The target is a DUF4412 domain-containing protein from Maricaulaceae, possibly just one domain of it.

Target sequence: MIQTSLIAAIIATGANAVGWGAEPLTPQADFRMITQIQDQSSGMTMEAELRHSNGRFRMETQFQGQDAVVLIDPASTTVTILMSMSGMRLAMDVAADDSGFDIPVADDRLGEPVGTDIVAGEPCTLYRFETEDASGGEALGCLTDDYIVLRVSVPDEGAVFEAREFERAEQEDRWFVVPQGYQRMSMGAMGAFPR

Starting nanobody, numbered sequentially along the chain: QVQLQESGGGLVQAGGSLRLSCAASERLSRSTTWGWFRQAPGREREFLAQIMLVGLFMYYAESVKDRTTISRDNAKNTVYLEMNNLNADDTGIYFCAARRSYSFFGFGGFEYWGQGTQVTVSS

A model of the two together, with the target as the first chain:
Amino acid sequence: MIQTSLIAAIIATGANAVGWGAEPLTPQADFRMITQIQDQSSGMTMEAELRHSNGRFRMETQFQGQDAVVLIDPASTTVTILMSMSGMRLAMDVAADDSGFDIPVADDRLGEPVGTDIVAGEPCTLYRFETEDASGGEALGCLTDDYIVLRVSVPDEGAVFEAREFERAEQEDRWFVVPQGYQRMSMGAMGAFPR
Amino acid sequence: QVQLQESGGGLVQAGGSLRLSCAASERLSRSTTWGWFRQAPGREREFLAQIMLVGLFMYYAESVKDRTTISRDNAKNTVYLEMNNLNADDTGIYFCAARRSYSFFGFGGFEYWGQGTQVTVSS
């Protein structure tokens, strides 16, 4: 029995692989946000900085003293993870469909609006998405008119993704590439017991 | 279809250390997230630790983070839990779990669960 993430399937992944017939509704503006993310399996709450330009995303986060930057480019079959380990700056490419990392992006299967709200000072429209797991739950996404997802919430759990600060502003190309000084690492070179 | 099997449980002296392992019946992707949980008698199942993104990132429950380590061996398709300074409150059934890594944000929860292994801490 396989239980898939219904929210990721409905809101789309940050990867360029989209389901049959569904097209991502890529945000139509450059932006930066500070977002709070809740991992339901562990109860972990993370704060992340998310930047977007032309379908490219950069997410920077820290949890329990660990830093990560994730670069997602729709033209690529990989997601790049930037990290520091023992004083080294490392970049690792992971197959996009095997990355385990999603940015909320709606797809063209949006239904009728079910309301409006203001998130991080920004007006957005609420859309209902049904979960496909056996629990039969629903999710609500709050999207701007230019398809920026500001909040995703699930009944009984509240917001699993929510913008705390939001700004439409140009995001320079340098944010979306691996910086100088990073060493490329293959998955095999990390060994069986990473620290 | 995937089966997880814990081992290493049993009786442990108070102040001692616990070392558990969990193997999957099939090879899982290296980006699989593995977790450990436990359930004491009469209590809800409690998250302990998880290891994510090919073993690069670990997250621990606050109540045990100072004495707990999760690790994995990709070649053996196995995840490990080490916990030190055990006390009576650590008695319970310990479960490993896994999810395929198609969501970093935890949507969908854990797909595969072991049957659990009893750990009993003697005074």
């Amino acid at each position: 029995m396989i239980q898939t993430s219904l929210i990721a399937a409905i809101i789309a992944t940050g990867a360029n692989a989209v389901g049959w017939g569904a097209e991502p509704l890529t945000p139509q503006a450059d932006f930066r946000m500070i977002t709070q993310i809740q991992d339901q399996s562990s109860g972990m709450t993370m704060e992340a900085e998310l930047r977007h330009s032309n379908g490219r995303f950069r997410m920077e986060t820290q949890f329990q003293g660990q830093d990560a930057v994730v670069l997602i480019d729709p033209a690529s079959t990989t997601v790049t993870i930037l990290m520091s380990m023992s004083g080294m700056r490392l970049a690792m490419d992971v197959a996009a469909d095997d990355s385990g990392f999603d940015i909320p992006v709606a797809d063209d299967r949006l239904g009728e609006p079910v309301g409006t709200d203001i998130v991080a000072g920004e007006p957005c429209t609420l859309y209902r998405f049904e979960t496909e797991d056996a629990s039969g739950g629903e999710a609500l996404g709050c999207l701007t008119d230019d398809y920026i997802v500001l909040r995703v919430s699930v009944p009984d759990e509240g917001a699993v993704f929510e913008a705390r600060e939001f700004e439409r502003a140009e995001q320079e190309d340098r944010w979306f590439v691996v910086p100088q000084g990073y060493q490329r690492m293959s998955m095999g070179a990390m060994g069986a017991f990473p620290r | 279809q995937v089966q997880l099997q814990e081992s290493g449980g049993g009786l442990v002296q108070a102040g001692g250390s616990l070392r558990l392992s969990c193997a999957a019946s099939e090879r899982l992707s290296r980006s699989t997230t593995w977790g450990w949980f436990r359930q004491a008698p009469g209590r809800e199942r409690e998250f302990l630790a998880q290891i994510m993104l090919v073993g690069l990132f670990m997250y621990y429950a606050e109540s045990v983070k100072d004495r707990t380590t999760i690790s994995r061996d990709n070649a053996k398709n196995t995840v490990y839990l080490e916990m030190n300074n055990l006390n009576a409150d650590d008695t319970g059934i310990y479960f490993c779990a896994a999810r395929r890594s198609y969501s970093f944000f935890g949507f969908g929860g854990f797909e595969y669960w072991g049957q659990g292994t009893q750990v009993t801490v003697s005074s």

Every structure here was computed, and every gain, loss or tie is an estimate rather than a measurement.

The first mutation was Tyr102→Phe, and the predicted call against the starting nanobody, our initial working design, was much worse. This CDR3 tyrosine had only grazed the target's Gly100 and Asp102, yet without its hydroxyl the binder could not be placed reliably. A polar group may suit that acidic loop, but such light contacts did not account for so large a drop.

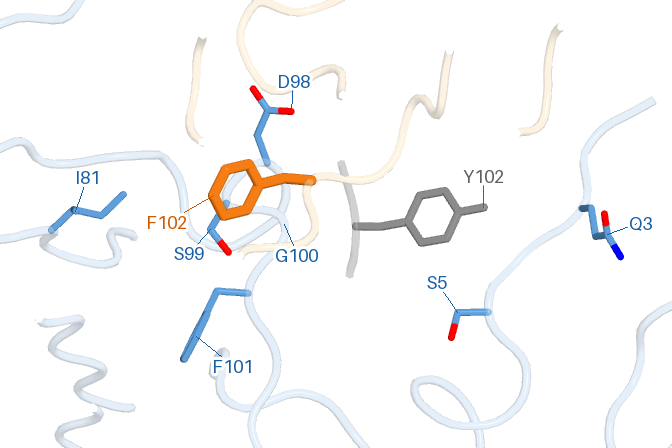
Tyr102→Phe laid onto the earlier pose near target Asp98 through Phe101, with the old side chain gray, the new one orange and the target's residues blue. Only one of the repeated predictions is pictured each time, with dashes for its possible hydrogen bonds; the text goes by what most predictions agree on, which may be fewer bonds.

The Ser31→Ala variant, set against the working design, was predicted to be an equivalent binder. In CDR1, Ser31 had hydrogen-bonded to both the side chain and backbone of target Asp98. Alanine gave up those bonds and rested against target Ser99 as the pose shifted. The bonds were apparently dispensable, perhaps because water could replace them. Ser31 stayed.

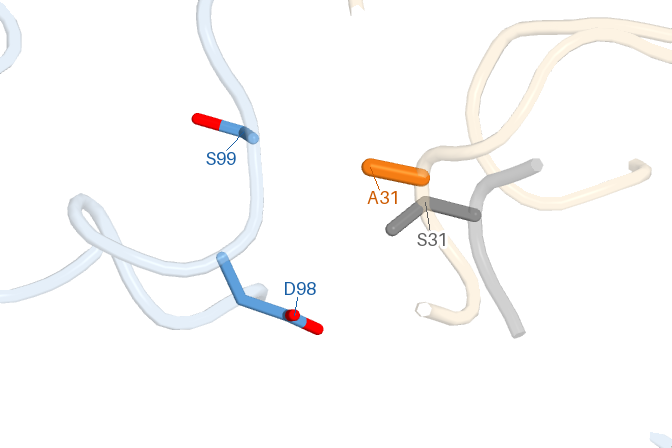
Ser31→Ala beside target Asp98 and Ser99.

The Tyr59→Phe variant was compared with the working design, and its computed binding was far inferior. Tyr59, in CDR2, had lain against the target's Ser42, Met44 and Gln64, while the variant had no dependable pose. The hydroxyl may suit this partly polar patch, although no hydrogen bond from it had been identified.

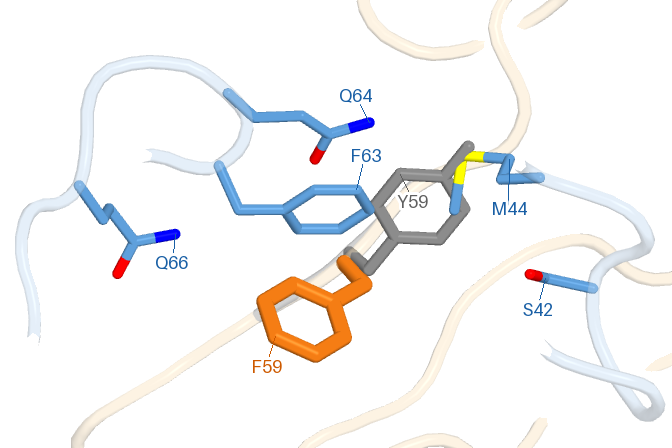
Tyr59→Phe with target Ser42, Met44, Phe63 and Gln64.

After Tyr59→Phe/Gly106→Ala, the binder was expected to bind far more loosely. Again no convincing complex emerged. Gly106 in CDR3 had just brushed target Asp39 and Gln40, and adding a methyl group there brought no rescue. Since Tyr59→Phe had done comparable damage alone, this said little about the alanine.

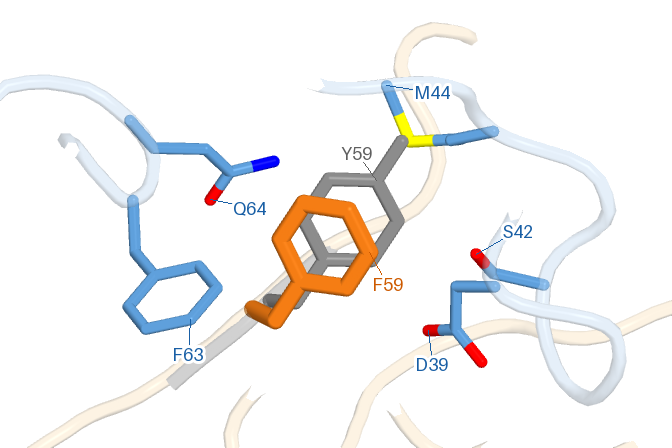
The Tyr59→Phe mutation of the double variant, with target Asp39, Ser42, Met44 and Gln64.

With Leu53→Pro introduced, binding was predicted to weaken sharply. The CDR2 leucine had made a hydrophobic contact with target Ile81, and the proline variant found no well-defined position on the target. Proline shortens the side chain, removes a backbone NH and restricts the backbone, so it may have distorted the loop as well.

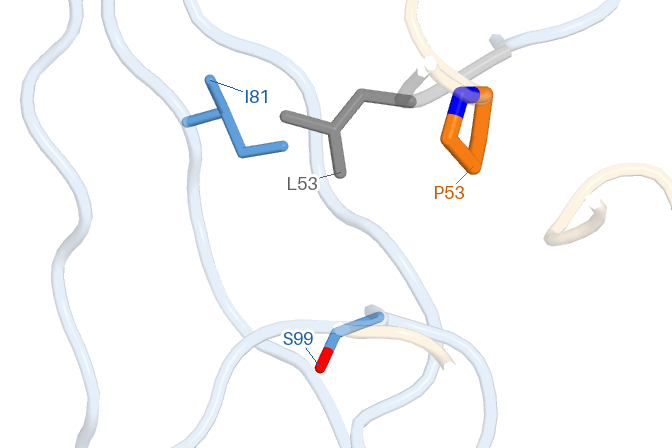
Leu53→Pro laid onto the earlier pose, near target Ile81 and Ser99.

For Gly106→Phe, the computed call was no real difference. Glycine had skimmed target Asp39 and Gln40, and even a full aromatic ring only skimmed Asp39. Elsewhere, binder Phe57 traded target Ile81 for Asp67. There seemed to be room at position 106 but little for a hydrophobic group to grip, and the glycine was retained.

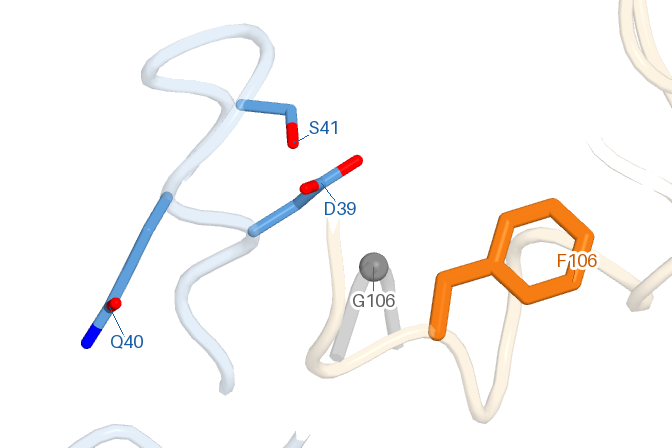
Gly106→Phe next to target Asp39, Gln40 and Ser41.

The Leu56→Ile variant was modelled as binding about as well as the working design. Both isomers sat against the same target trio of Met83, Met92 and Met190. Methionines are flexible, which probably let this greasy patch accommodate either branching pattern. With nothing gained, Leu56 remained in CDR2.

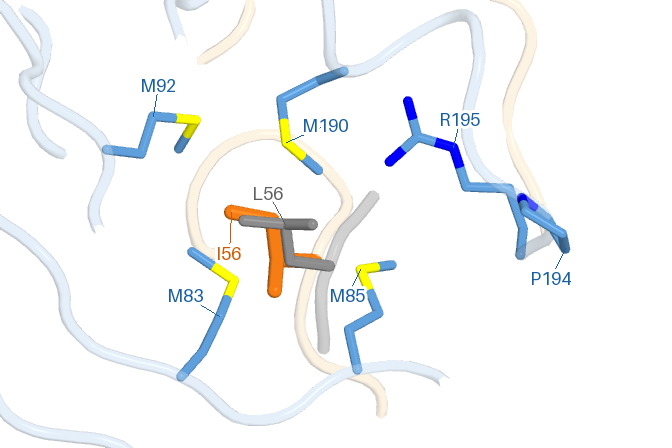
Leu56→Ile among target Met83, Met85, Met92 and Met190.

Next, Met58→Tyr/Phe105→Leu was set against the working design, and its predicted binding proved far poorer. Met58 in CDR2 had made a backbone hydrogen bond to target Gln66 and leaned on Arg195, while Phe105 in CDR3 had covered target Ile37 and Met59. The variant gave no trustworthy pose. A smaller leucine might have underfilled the hydrophobic site, but the two mutations could not be judged separately.

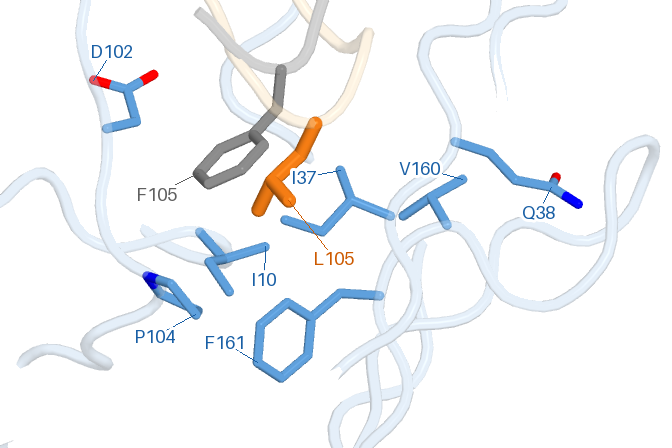
The Phe105→Leu mutation, with target Ile37, Pro104, Val160 and Phe161.

After Tyr102→His/Ser103→Thr, the binder was expected to bind much as before. Both CDR3 positions still only grazed target Gly100 and Asp102, with histidine also nearing target Asp97 and Phe101, and threonine nearing Ala8. Target Met59 passed from binder Phe105 to Phe104. Histidine preserves a polar ring, which may be why this pair was tolerated when phenylalanine at 102 was not. Neither mutation was kept.

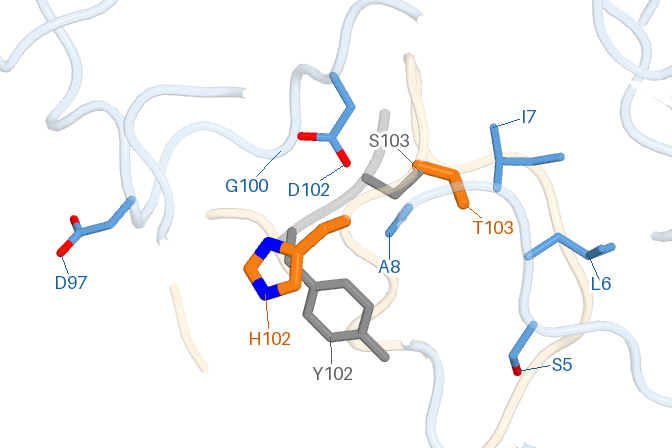
Tyr102→His/Ser103→Thr near target Ala8, Asp97, Gly100 and Asp102.

Introducing Tyr59→Arg was predicted to weaken binding severely. The tyrosine's fit against target Ser42, Met44 and Gln64 gave way to a complex too uncertain to interpret. Neither a bare ring nor a flexible, charged side chain had replaced it, suggesting that this position needed the ring and hydroxyl together.

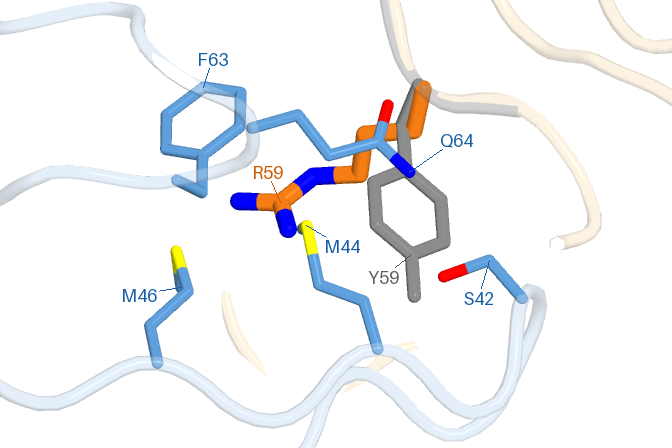
Tyr59→Arg laid onto the earlier pose, with target Ser42, Met44, Phe63 and Gln64.

For Met52→Phe, the predicted call was better. The CDR2 methionine had packed against target Phe63, and phenylalanine reached Met44 too. As the pose shifted, binder Val54 picked up target Val94, Leu56 picked up Ile81 and Phe57 picked up Asp67, although Phe105 let go of Ile37. A broad, rigid ring plausibly filled this hydrophobic spot better and settled the rest of the loop. This variant became the working design.

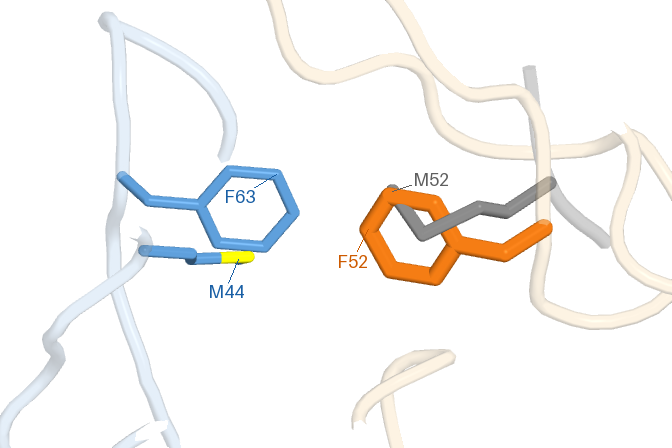
Met52→Phe against target Met44 and Phe63.

The Tyr102→Ile variant, set against that new working design, was computed to be a weaker binder. Isoleucine actually made firmer contacts than tyrosine, packing on target Phe101 and pairing its backbone with that of Asp102. However, the pose moved and CDR2 rearranged. Binder Val54 gained target Ile81 and Met92, Leu56 lost Ile81, and the backbone bond from Met58 switched from target Gln66 to Gln64. Both nonpolar replacements at 102 had now cost predicted affinity, so Tyr102 stayed.

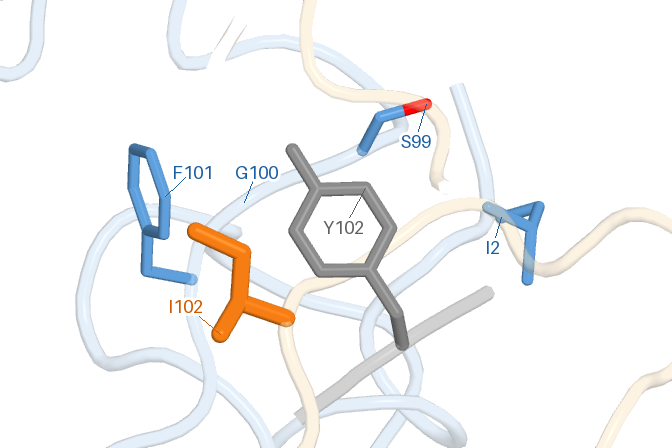
Tyr102→Ile near target Ser99, Gly100 and Phe101.

Met58→Trp/Gly109→Lys was then compared with the working design, and its predicted binding was superior. Tryptophan preserved the backbone bond to target Gln66 and added packing against Gln66 and Arg195, both good partners for a large aromatic face. In CDR3, Lys109 brushed target Ser41, as glycine had, and also approached the acidic Glu157. Binder Phe57 lost target Asp67. The tryptophan's contacts were the more visible change, but neither mutation was tried alone. Both were carried forward.

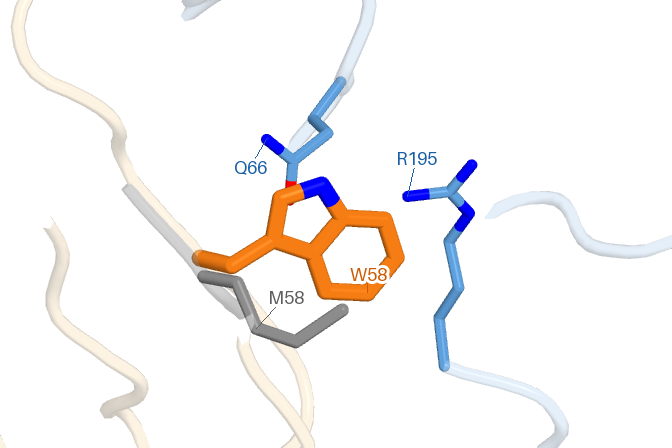
The Met58→Trp mutation beside target Gln66 and Arg195.

After Arg30→Ser/Phe57→Pro, the binder was expected to hold on far more weakly. Arg30 in CDR1 had rested on target Met187, which serine hardly reached. Phe57 had spanned target Phe63, Gln66, Ala68 and Ile81, whereas proline managed only a glancing contact with Gln66. The pose shifted, and despite some new contacts elsewhere, binder Phe52 lost target Met44 and Phe63, and Val54 lost Val94. Removing a central CDR2 ring seemed the likelier cause, though the serine may have contributed.

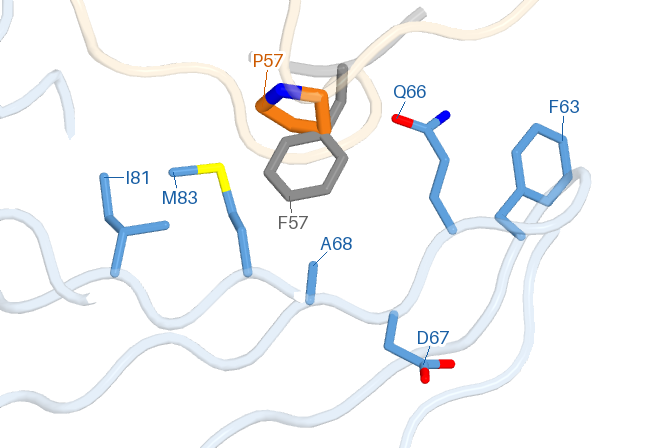
The Phe57→Pro mutation, with target Phe63, Gln66, Ala68 and Ile81.

With Tyr102→Arg/Glu111→Lys introduced, binding was predicted to improve. Where tyrosine had merely grazed target Gly100, arginine packed against target Asp102 and formed a salt bridge with it. Glu111 in CDR3 had lacked a steady partner, and lysine came lightly against target Glu132. Binder Ser103 gained a backbone bond to target Asp102 and Gln50 bonded to Asp39, while some packing was lost, including binder Phe52 on target Met44. Both mutations added positive charge facing acidic residues, so either could have helped. The pair joined the working design.

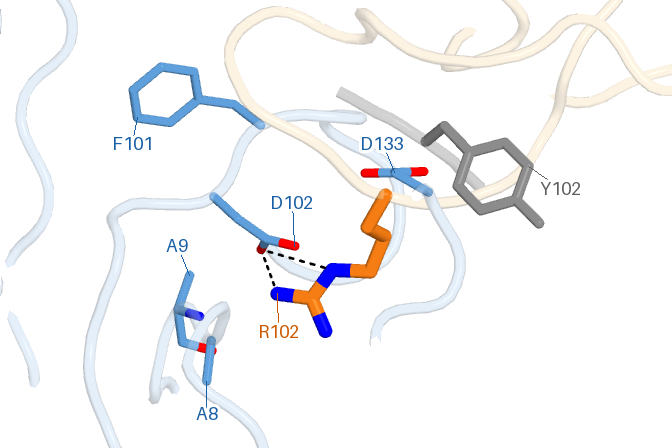
The Tyr102→Arg mutation near target Phe101, Asp102 and Asp133.

For Arg99→Lys/Ser103→Gly, the computed call was no appreciable difference. Arg99 in CDR3 had had no consistent target contact. Lysine formed a salt bridge with target Asp39, but binder Gln50 lost its hydrogen bond to that same residue. Gly103 kept the backbone pairing with target Asp102 and added another backbone-mediated bond to it. Swapping partners at Asp39 may have been an even trade, and the working design was left unchanged.

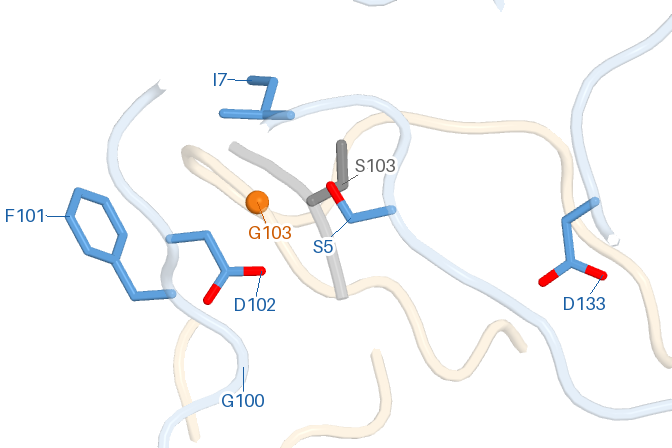
The Ser103→Gly mutation, with target Gly100, Phe101, Asp102 and Asp133.

The best design overall therefore carried Met52→Phe/Met58→Trp/Tyr102→Arg/Gly109→Lys/Glu111→Lys. It was predicted to bind far better than the starting nanobody, with a confidently modelled interface.

Final sequence: QVQLQESGGGLVQAGGSLRLSCAASERLSRSTTWGWFRQAPGREREFLAQIFLVGLFWYYAESVKDRTTISRDNAKNTVYLEMNNLNADDTGIYFCAARRSRSFFGFGKFKYWGQGTQVTVSS

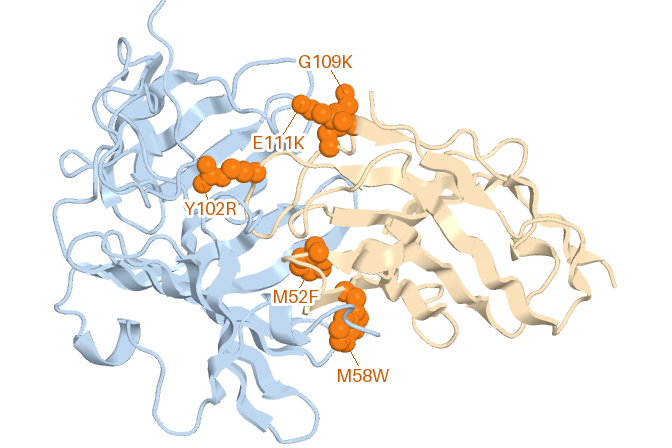
The final complex, with the target pale blue, the binder pale orange and the side chains that differ from the start as orange spheres.

Taken together, the predictions favored a hydrophobic, aromatic-rich CDR2. In the final model, binder Phe52 and Phe57 shared target Phe63, Leu53 met Phe101, Val54 met Val94 and Met187, and Leu56 lay among Ile81, Met83 and Met92. Trp58 faced target Gln66 and Arg195, while Tyr59 covered Ser42, Met44 and Gln64. Phenylalanine was preferred to methionine at 52, leucine and isoleucine both served at 56, and only tyrosine held up among the residues tried at 59.

CDR3 supplied a second hydrophobic cluster, with Phe104, Phe105 and Phe107 spread over target residues including Ile37, Met46, Met59 and Phe161. Around it, the predictions favored polar or positive side chains toward the acidic loops, with binder Arg102 pairing with target Asp102 and Lys109 bonding to Ser135. Positive charge at 102, 109 and 111 was only ever tested in paired mutations. Binder positions 31, 103 and 106 appeared more forgiving.

The predictions argued against nonpolar side chains at 102, replacing Tyr59 and putting proline at 53. They also advised caution over proline at 57 or a smaller residue at 105, each of which appeared only alongside another mutation. An extra hydrogen bond or salt bridge did not guarantee a predicted gain, particularly when contacts elsewhere were given up.